The target is a P-II family nitrogen regulatory protein from Gammaproteobacteria: MTLQPAYRVSVQVPPEHLQAVQEGICAVEPLRGGHYDRVMWIDAVGEEQFRPLPGAHPGYGRIGELAKVPSVRLVFVLPRDPERLARVIEAGIRPHHPWEVPAIFVDECWIWAPPS

The starting antibody Fv, numbered sequentially along each chain: VH: QVQLVQSGAEVKKPGSSVKVSCKASGGNIRYFAISWVRQAPGQGLEWMGWIIATNGKTNYAQKFQGRVIITADESSNTAYMELNSLKSEDTAVYYCAKGPYLGPGWGDNYSIGILEIWGQGTMVTVSS VL: DIVLTQTPLSLPVSLGDQASISCRSSQSLLSEYGLNYLHWYLQKPGQSPKLLIYKASVRNSGVPDRFSGSGSGTDFTLKISRVEAEDLGVYFCSQSIDGEGITFGAGTKLELK

This is the structural model for those sequences.
């Protein structure tokens, strides 16, 4: 077993669009783990919280009022390759996501796995 | 799966009004915009407007501004389109359609106009 | 206002043919976010329209992979690699980038020769 350098990618997705985003990612990235592909972690449905401020043009909710919408955290891992990361974000996630600027988080990490 | 079920066909006289309902099931209208689109017999598609239920915000096509009123009732999970001062050229099938899930309101939301699921349509005939 | 011009308006085919439909926009449909807001709908006879492709190239759920969309800016194409009987009907392109509202192309009727 060795530590392999990776990116851990998290994206917030409304439940209705989860499958579309998953299929979008997998169309450009196999997400391989040993003899498995399409490896992802899908959290239980949670909430995103926000309060629109004066000057906002909210698609959901009202200025000055706290709003919550259902949201799922979708997590996957890539080898530490910036070109693959960029491709997954720009071709896998963004076109399939219902929002123009989805919340996407990237962490540099090591994954503990058998030597490949 | 979200489904949209519309009220039945209507026959109206010129000068009257019509109000068509669009009831959602399998999803809550607070989370997506409802658009209204009409199609005159043998013609193409014409967008009329949309509504966001949580804040009552509407956007109407310029052609219908002043004649169309789009409303939503969260308690019944139903959107409505009312068209006033009917003319014979308003004879058409009227569709409701849902947009994608709404999210935090940062930037312009160009996806709101992607019409993912459509109702079955409501024929409105305007004749004397 | 943004005008969408579809060509051809009528496309006679035999089953199994490849088909191609063009949609040209009077203004760019490429957003500041780098995505094209051009969408394709199919209306089969006697039915409501159904979304086929959104954001130029993304197939909607349940749409067969024989459908593909391409293009950017002002020029867009819908292709069907092997036409089946269930594909017959009227195809509409639509834009959603204009703040004044959604517009549709005039439609392309895909019909048997």

All structures and effects here come from a prediction model, not measurements, and may not reflect real binding.

## Candidate 1

The mutations are heavy-chain K to E at position 57, which grazes target H57 and P58, and light-chain L to F at position 35, which touches target P95. Should the binder carry both, its predicted affinity rises. E57 hydrogen-bonds to target H57 and rests against P58, while the larger F35 covers target R94 as well as P95. Either could supply the gain, and the pair becomes the baseline.

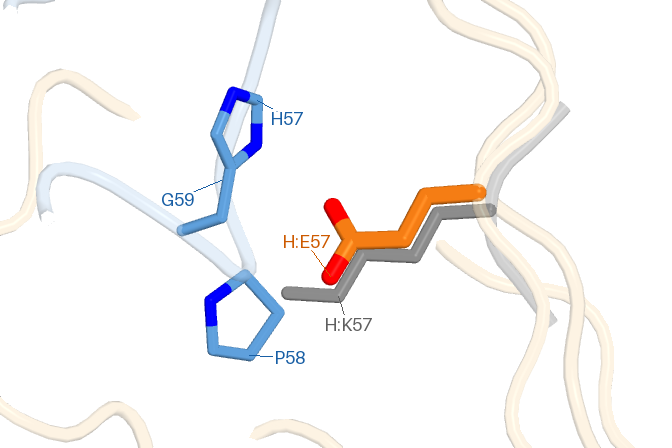
Heavy-chain K to E at position 57 near target H57, P58 and G59, with the old side chain gray, the new orange and the target blue. Dashes in these pictures mark polar contacts in a single prediction; only those that persist from model to model count as bonds in the text.

## Candidate 2

Heavy-chain Y to D at position 101 comes with S to I at 111. The tyrosine lies against target P14, E16 and H17, with backbone hydrogen bonds to H17 and W99; the serine hydrogen-bonds to target E100. The pair is predicted to destabilize the complex greatly. D101 loses those contacts and puts negative charge beside target E16, while I111 touches E100 without bonding. Both plausibly hurt.

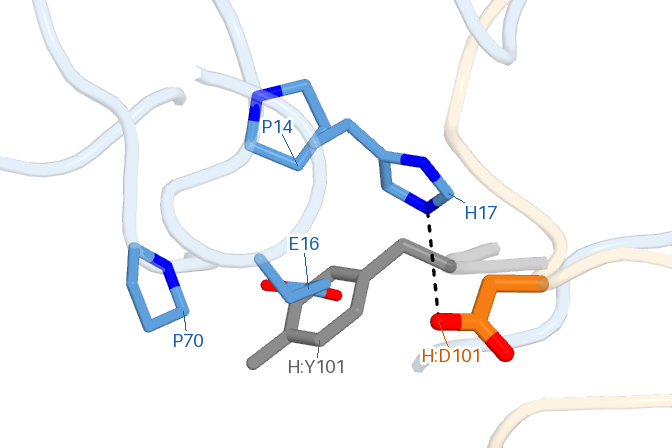
Heavy-chain Y to D at position 101, with target P14, E16 and H17.

## Candidate 3

Next come heavy-chain T to S at position 54, which touches target Y60 and hydrogen-bonds to G61 and R62, and G to D at 105, which has no steady contact. The modelled interface binds better. S54 keeps Y60 and G61, while D105 lies against target W99 and E100 and bonds to the backbone of E100 and V101. That new anchor probably helps, though it is not tested alone. Both mutations join the baseline.

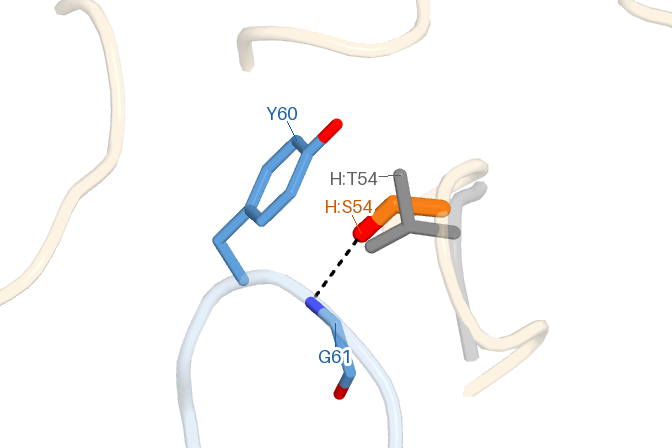
Heavy-chain T to S at position 54, with target Y60 and G61.

## Candidate 4

Heavy-chain S to Y at position 54, beside target Y60 and G61, is paired with light-chain Y to H at position 33, which contacts target R94, E100 and V101. This is predicted to be a much weaker binder than the baseline. H33 adds a hydrogen bond to target E100, but Y54 loses the one to G61, and heavy-chain W50 and I52 leave target P58. The bulky ring may displace CDR-H2.

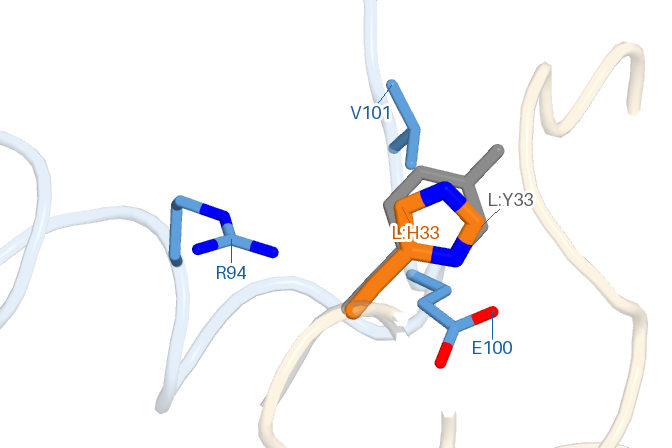
Light-chain Y to H at position 33, with target R94, E100 and V101.

## Candidate 5

Heavy-chain S to T at position 54 and E to K at 57 restore two starting residues. The serine contacts target Y60 and G61, the glutamate target H57 and P58. The binder's predicted hold is weaker. T54 matches the serine's contacts, whereas K57 finds no lasting partner, making the lysine the likelier cause.

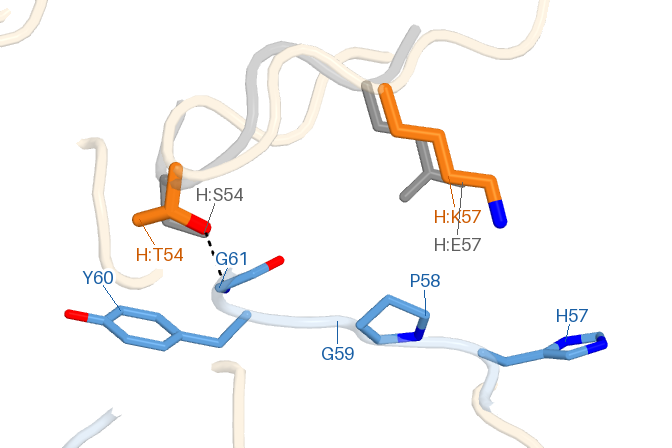
Heavy-chain S to T at position 54 and E to K at 57, with target H57 through G61.

## Candidate 6

Here heavy-chain I to D at position 52, against target P58 and G59, accompanies L to V at 102, against target Y60. With both, expected affinity falls sharply. V102 still reaches Y60, but D52 only skims the target. A charged group is probably a poor substitute for a hydrocarbon against proline.

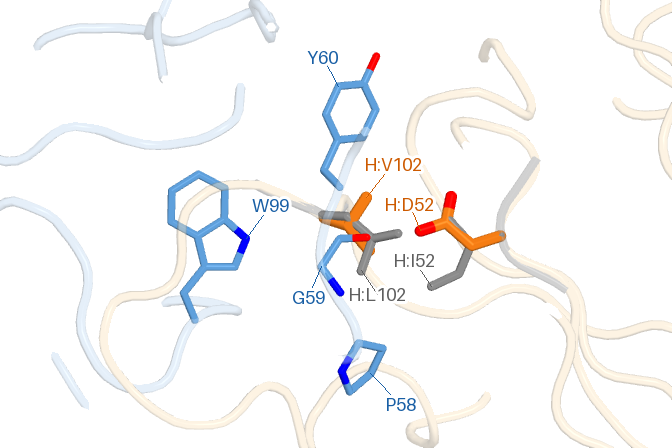
Heavy-chain I to D at position 52 and L to V at 102, with target P58, G59 and Y60.

## Candidate 7

The mutations are heavy-chain G to R at position 103, which brushes target Y60, V69 and W99, and light-chain V to K at position 58, which sits against target P95 and H96. They are predicted to destabilize the complex severely. No reliable binding geometry emerges, so contacts cannot explain the result, though long charged side chains may fit poorly in these largely nonpolar spots.

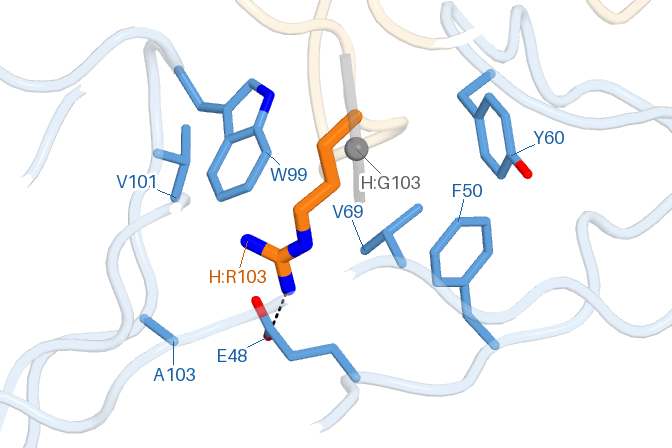
Heavy-chain G to R at position 103, with target residues including Y60, V69 and W99.

## Candidate 8

Heavy-chain E to R at position 57, against target H57 and P58, comes with light-chain F to N at position 35, against target R94, P95 and E100. The computed interface binds worse. R57 bonds to the target P58 backbone and N35 to E100, but both give up their packing, which the new hydrogen bonds apparently cannot replace.

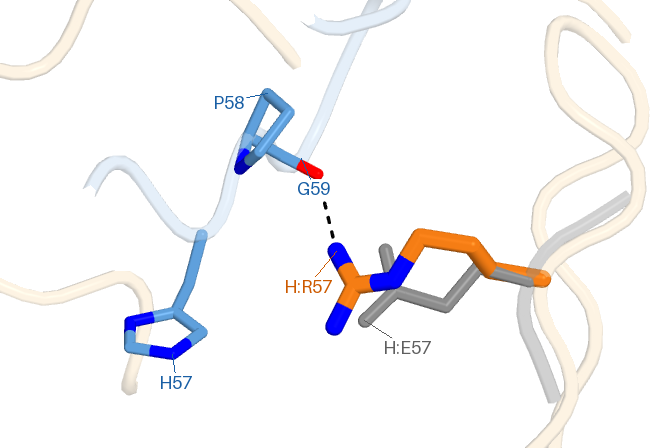
Heavy-chain E to R at position 57, with target H57, P58 and G59.

## Candidate 9

This candidate combines heavy-chain N to T at position 55, which hydrogen-bonds to the target backbone at G59 and G61, with light-chain Y to S at position 37, which bonds to target E100. It is predicted to be a far weaker binder. T55 touches target G61 and R62, with a backbone bond to R62, but both mutations lose the original hydrogen bonds. The shorter side chains probably cannot reach.

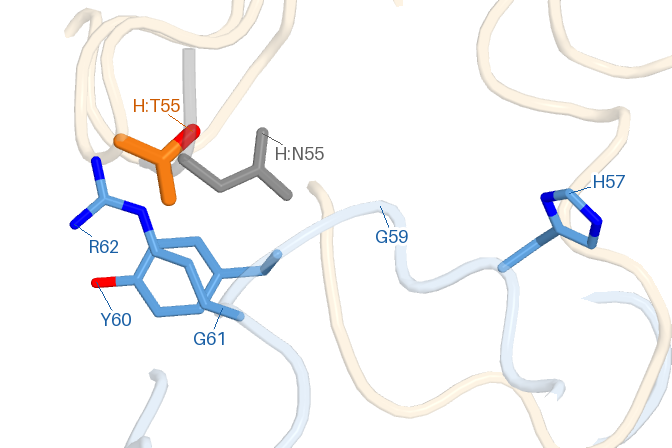
Heavy-chain N to T at position 55, with target G59, G61 and R62.

## Candidate 10

Heavy-chain Y to A at position 101 removes the ring against target P14, E16 and H17, and D to Q at 108 replaces an acid whose backbone bonds to target E100. The modelled hold is stronger. A101 still touches P14 and E16 and keeps its backbone bonds to target H17 and W99, so the ring appears dispensable. Q108 keeps its bond while presumably relieving repulsion with E100. Both enter the baseline.

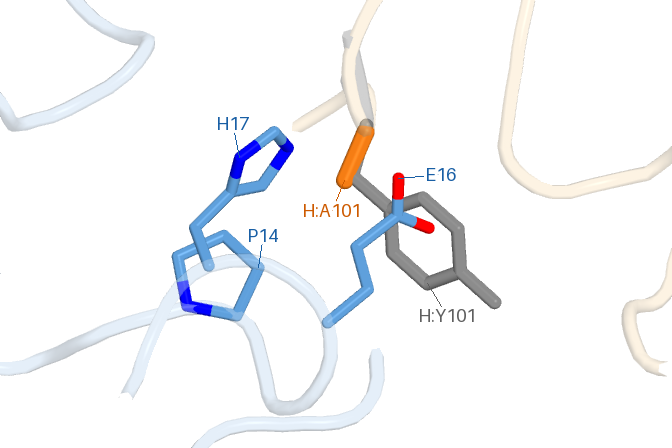
Heavy-chain Y to A at position 101, with target P14, E16 and H17.

## Candidate 11

Heavy-chain G to N at position 107, which grazes target E100 and V101, is paired with light-chain Y to E at position 37, now only lightly touching E100. With these mutations, predicted affinity falls. N107 merely brushes target H57, while E37 brings negative charge close to E100, a likely source of repulsion.

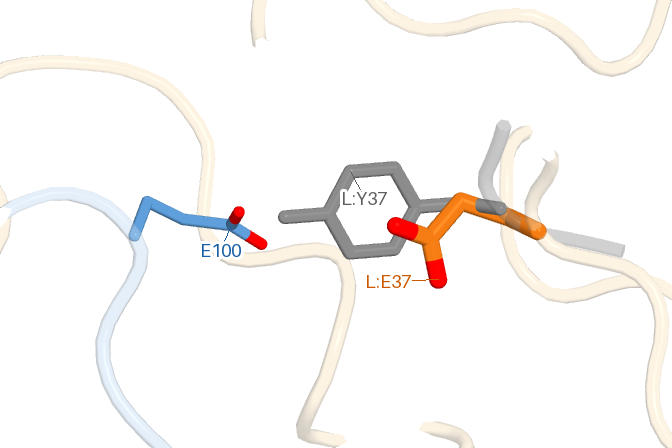
Light-chain Y to E at position 37, with target E100.

## Candidate 12

Heavy-chain A to K at position 101 and L to E at 102 alter neighbors that touch target P14 and E16, and Y60, respectively. The expected outcome is a greatly destabilized complex. The model cannot place the binder reliably, leaving the cause unclear. Evidently a lysine offered to target E16 is no guarantee of a gain.

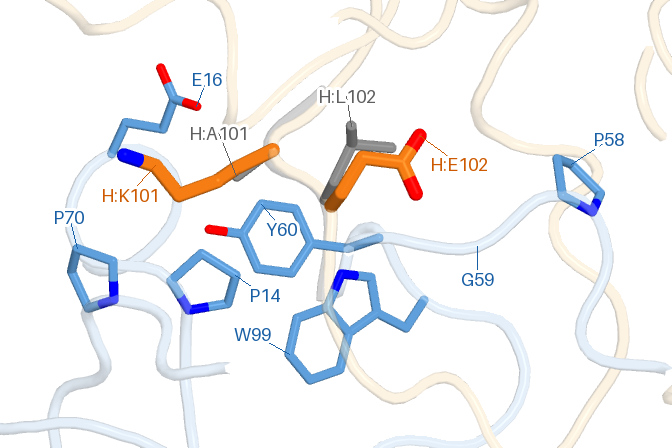
Heavy-chain A to K at position 101 and L to E at 102, with target P14, E16 and Y60.

## Candidate 13

Heavy-chain A to H at position 101, backbone-bonded to target H17 and W99, comes with W to F at 106, which touches and backbone-bonds to target V101. The predicted interface binds about the same. H101 adds contact with target P70 and F106 with target A103. The backbone bonds survive and may matter more than side-chain size. The baseline stays.

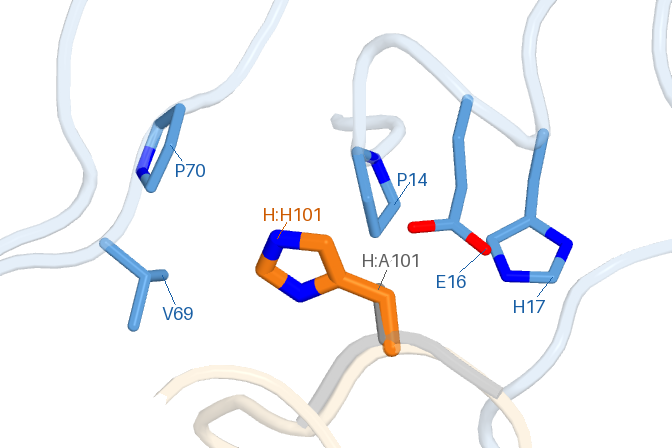
Heavy-chain A to H at position 101, with target P14, E16, H17 and P70.

## Candidate 14

The heavy chain takes G to Y at position 107, near target E100 and V101, and Q to Y at 108, backbone-bonded to E100. This is modelled as a much weaker binder. Both rings end up near target H57, and the E100 bond disappears, suggesting that the bulk rearranges CDR-H3.

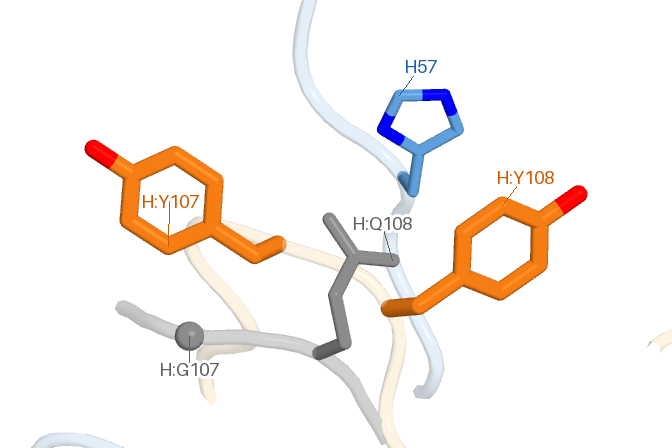
Heavy-chain G to Y at position 107 and Q to Y at 108 near target H57, with the old binder overlaid on the new pose.

## Candidate 15

Heavy-chain R to E at position 30, which touches and hydrogen-bonds to target Y60, accompanies light-chain Y to L at position 37, which skims target E100. The predicted hold is essentially unchanged. E30 makes the same contacts despite its opposite charge, and L37 remains marginal, so both sites seem tolerant. Neither mutation is kept.

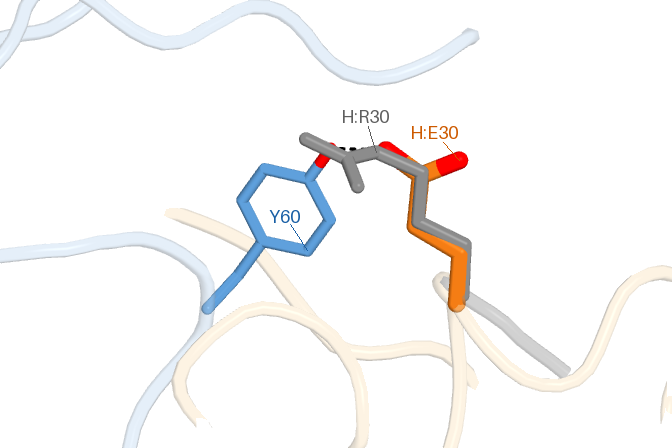
Heavy-chain R to E at position 30, with target Y60.

## Candidate 16

Next are heavy-chain I to Y at position 52, against target P58 and G59, and G to I at 107, grazing target E100 and V101. Should the binder carry both, its computed affinity drops. I107 gains packing against V101, but Y52 and heavy-chain W50 lose P58. The ring may be too large there.

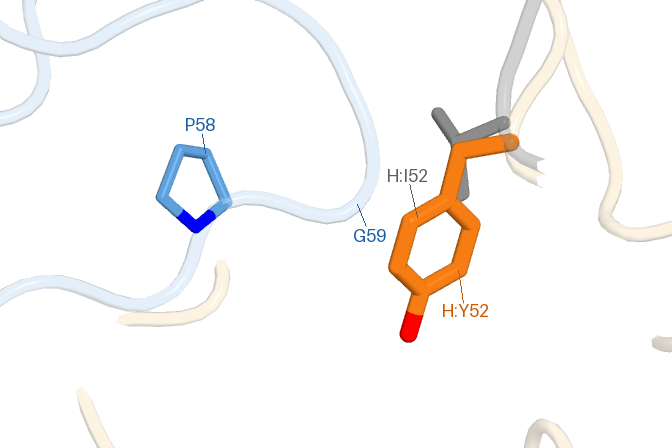
Heavy-chain I to Y at position 52, with target P58 and G59.

## Candidate 17

Heavy-chain I to R at position 112, which brushes target P58, comes with light-chain S to D at position 31, which hydrogen-bonds to target E100. The pair is predicted to destabilize the complex. R112 gains little, while D31 trades the hydrogen bond for probable repulsion with E100.

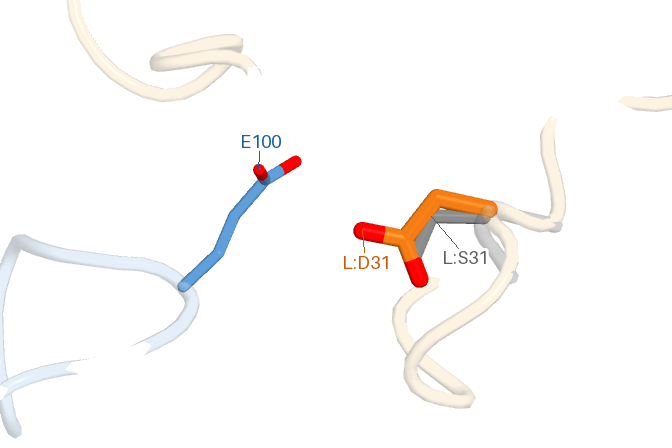
Light-chain S to D at position 31, with target E100.

## What the predictions favor

Candidate 10 is the overall best, predicted to bind far better than the start: VH: QVQLVQSGAEVKKPGSSVKVSCKASGGNIRYFAISWVRQAPGQGLEWMGWIIASNGETNYAQKFQGRVIITADESSNTAYMELNSLKSEDTAVYYCAKGPALGPDWGQNYSIGILEIWGQGTMVTVSS VL: DIVLTQTPLSLPVSLGDQASISCRSSQSLLSEYGFNYLHWYLQKPGQSPKLLIYKASVRNSGVPDRFSGSGSGTDFTLKISRVEAEDLGVYFCSQSIDGEGITFGAGTKLELK

It carries heavy-chain S54, E57, A101, D105 and Q108, and light-chain F35.

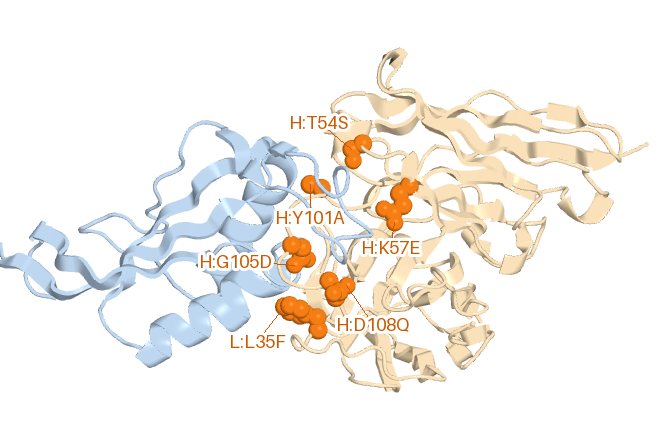
The final complex, target pale blue and binder pale orange, with changed side chains as orange spheres.

Along the target's H57 to R62 loop, the predictions favor hydrophobic heavy-chain W50 and I52 against P58, a contact that many weaker candidates lose. They also favor a small hydroxyl at heavy-chain 54, asparagine at 55 and glutamate rather than a base at 57.

Across target R94 to V101, they favor aromatic light-chain Y33 and F35, with heavy-chain D105 and light-chain S31 as hydrogen-bonding partners. Heavy-chain 101 and 106 accept different sizes while their backbone bonds persist, and heavy-chain K98 pairs with target E16.

Since mutations come in pairs, individual blame is uncertain. Still, the predictions argue against charge at heavy-chain 101 to 103, replacing glycine at heavy-chain 107, bulk at heavy-chain 52 or 54, and acids facing target E100 unless, like D105, they can bond to its backbone.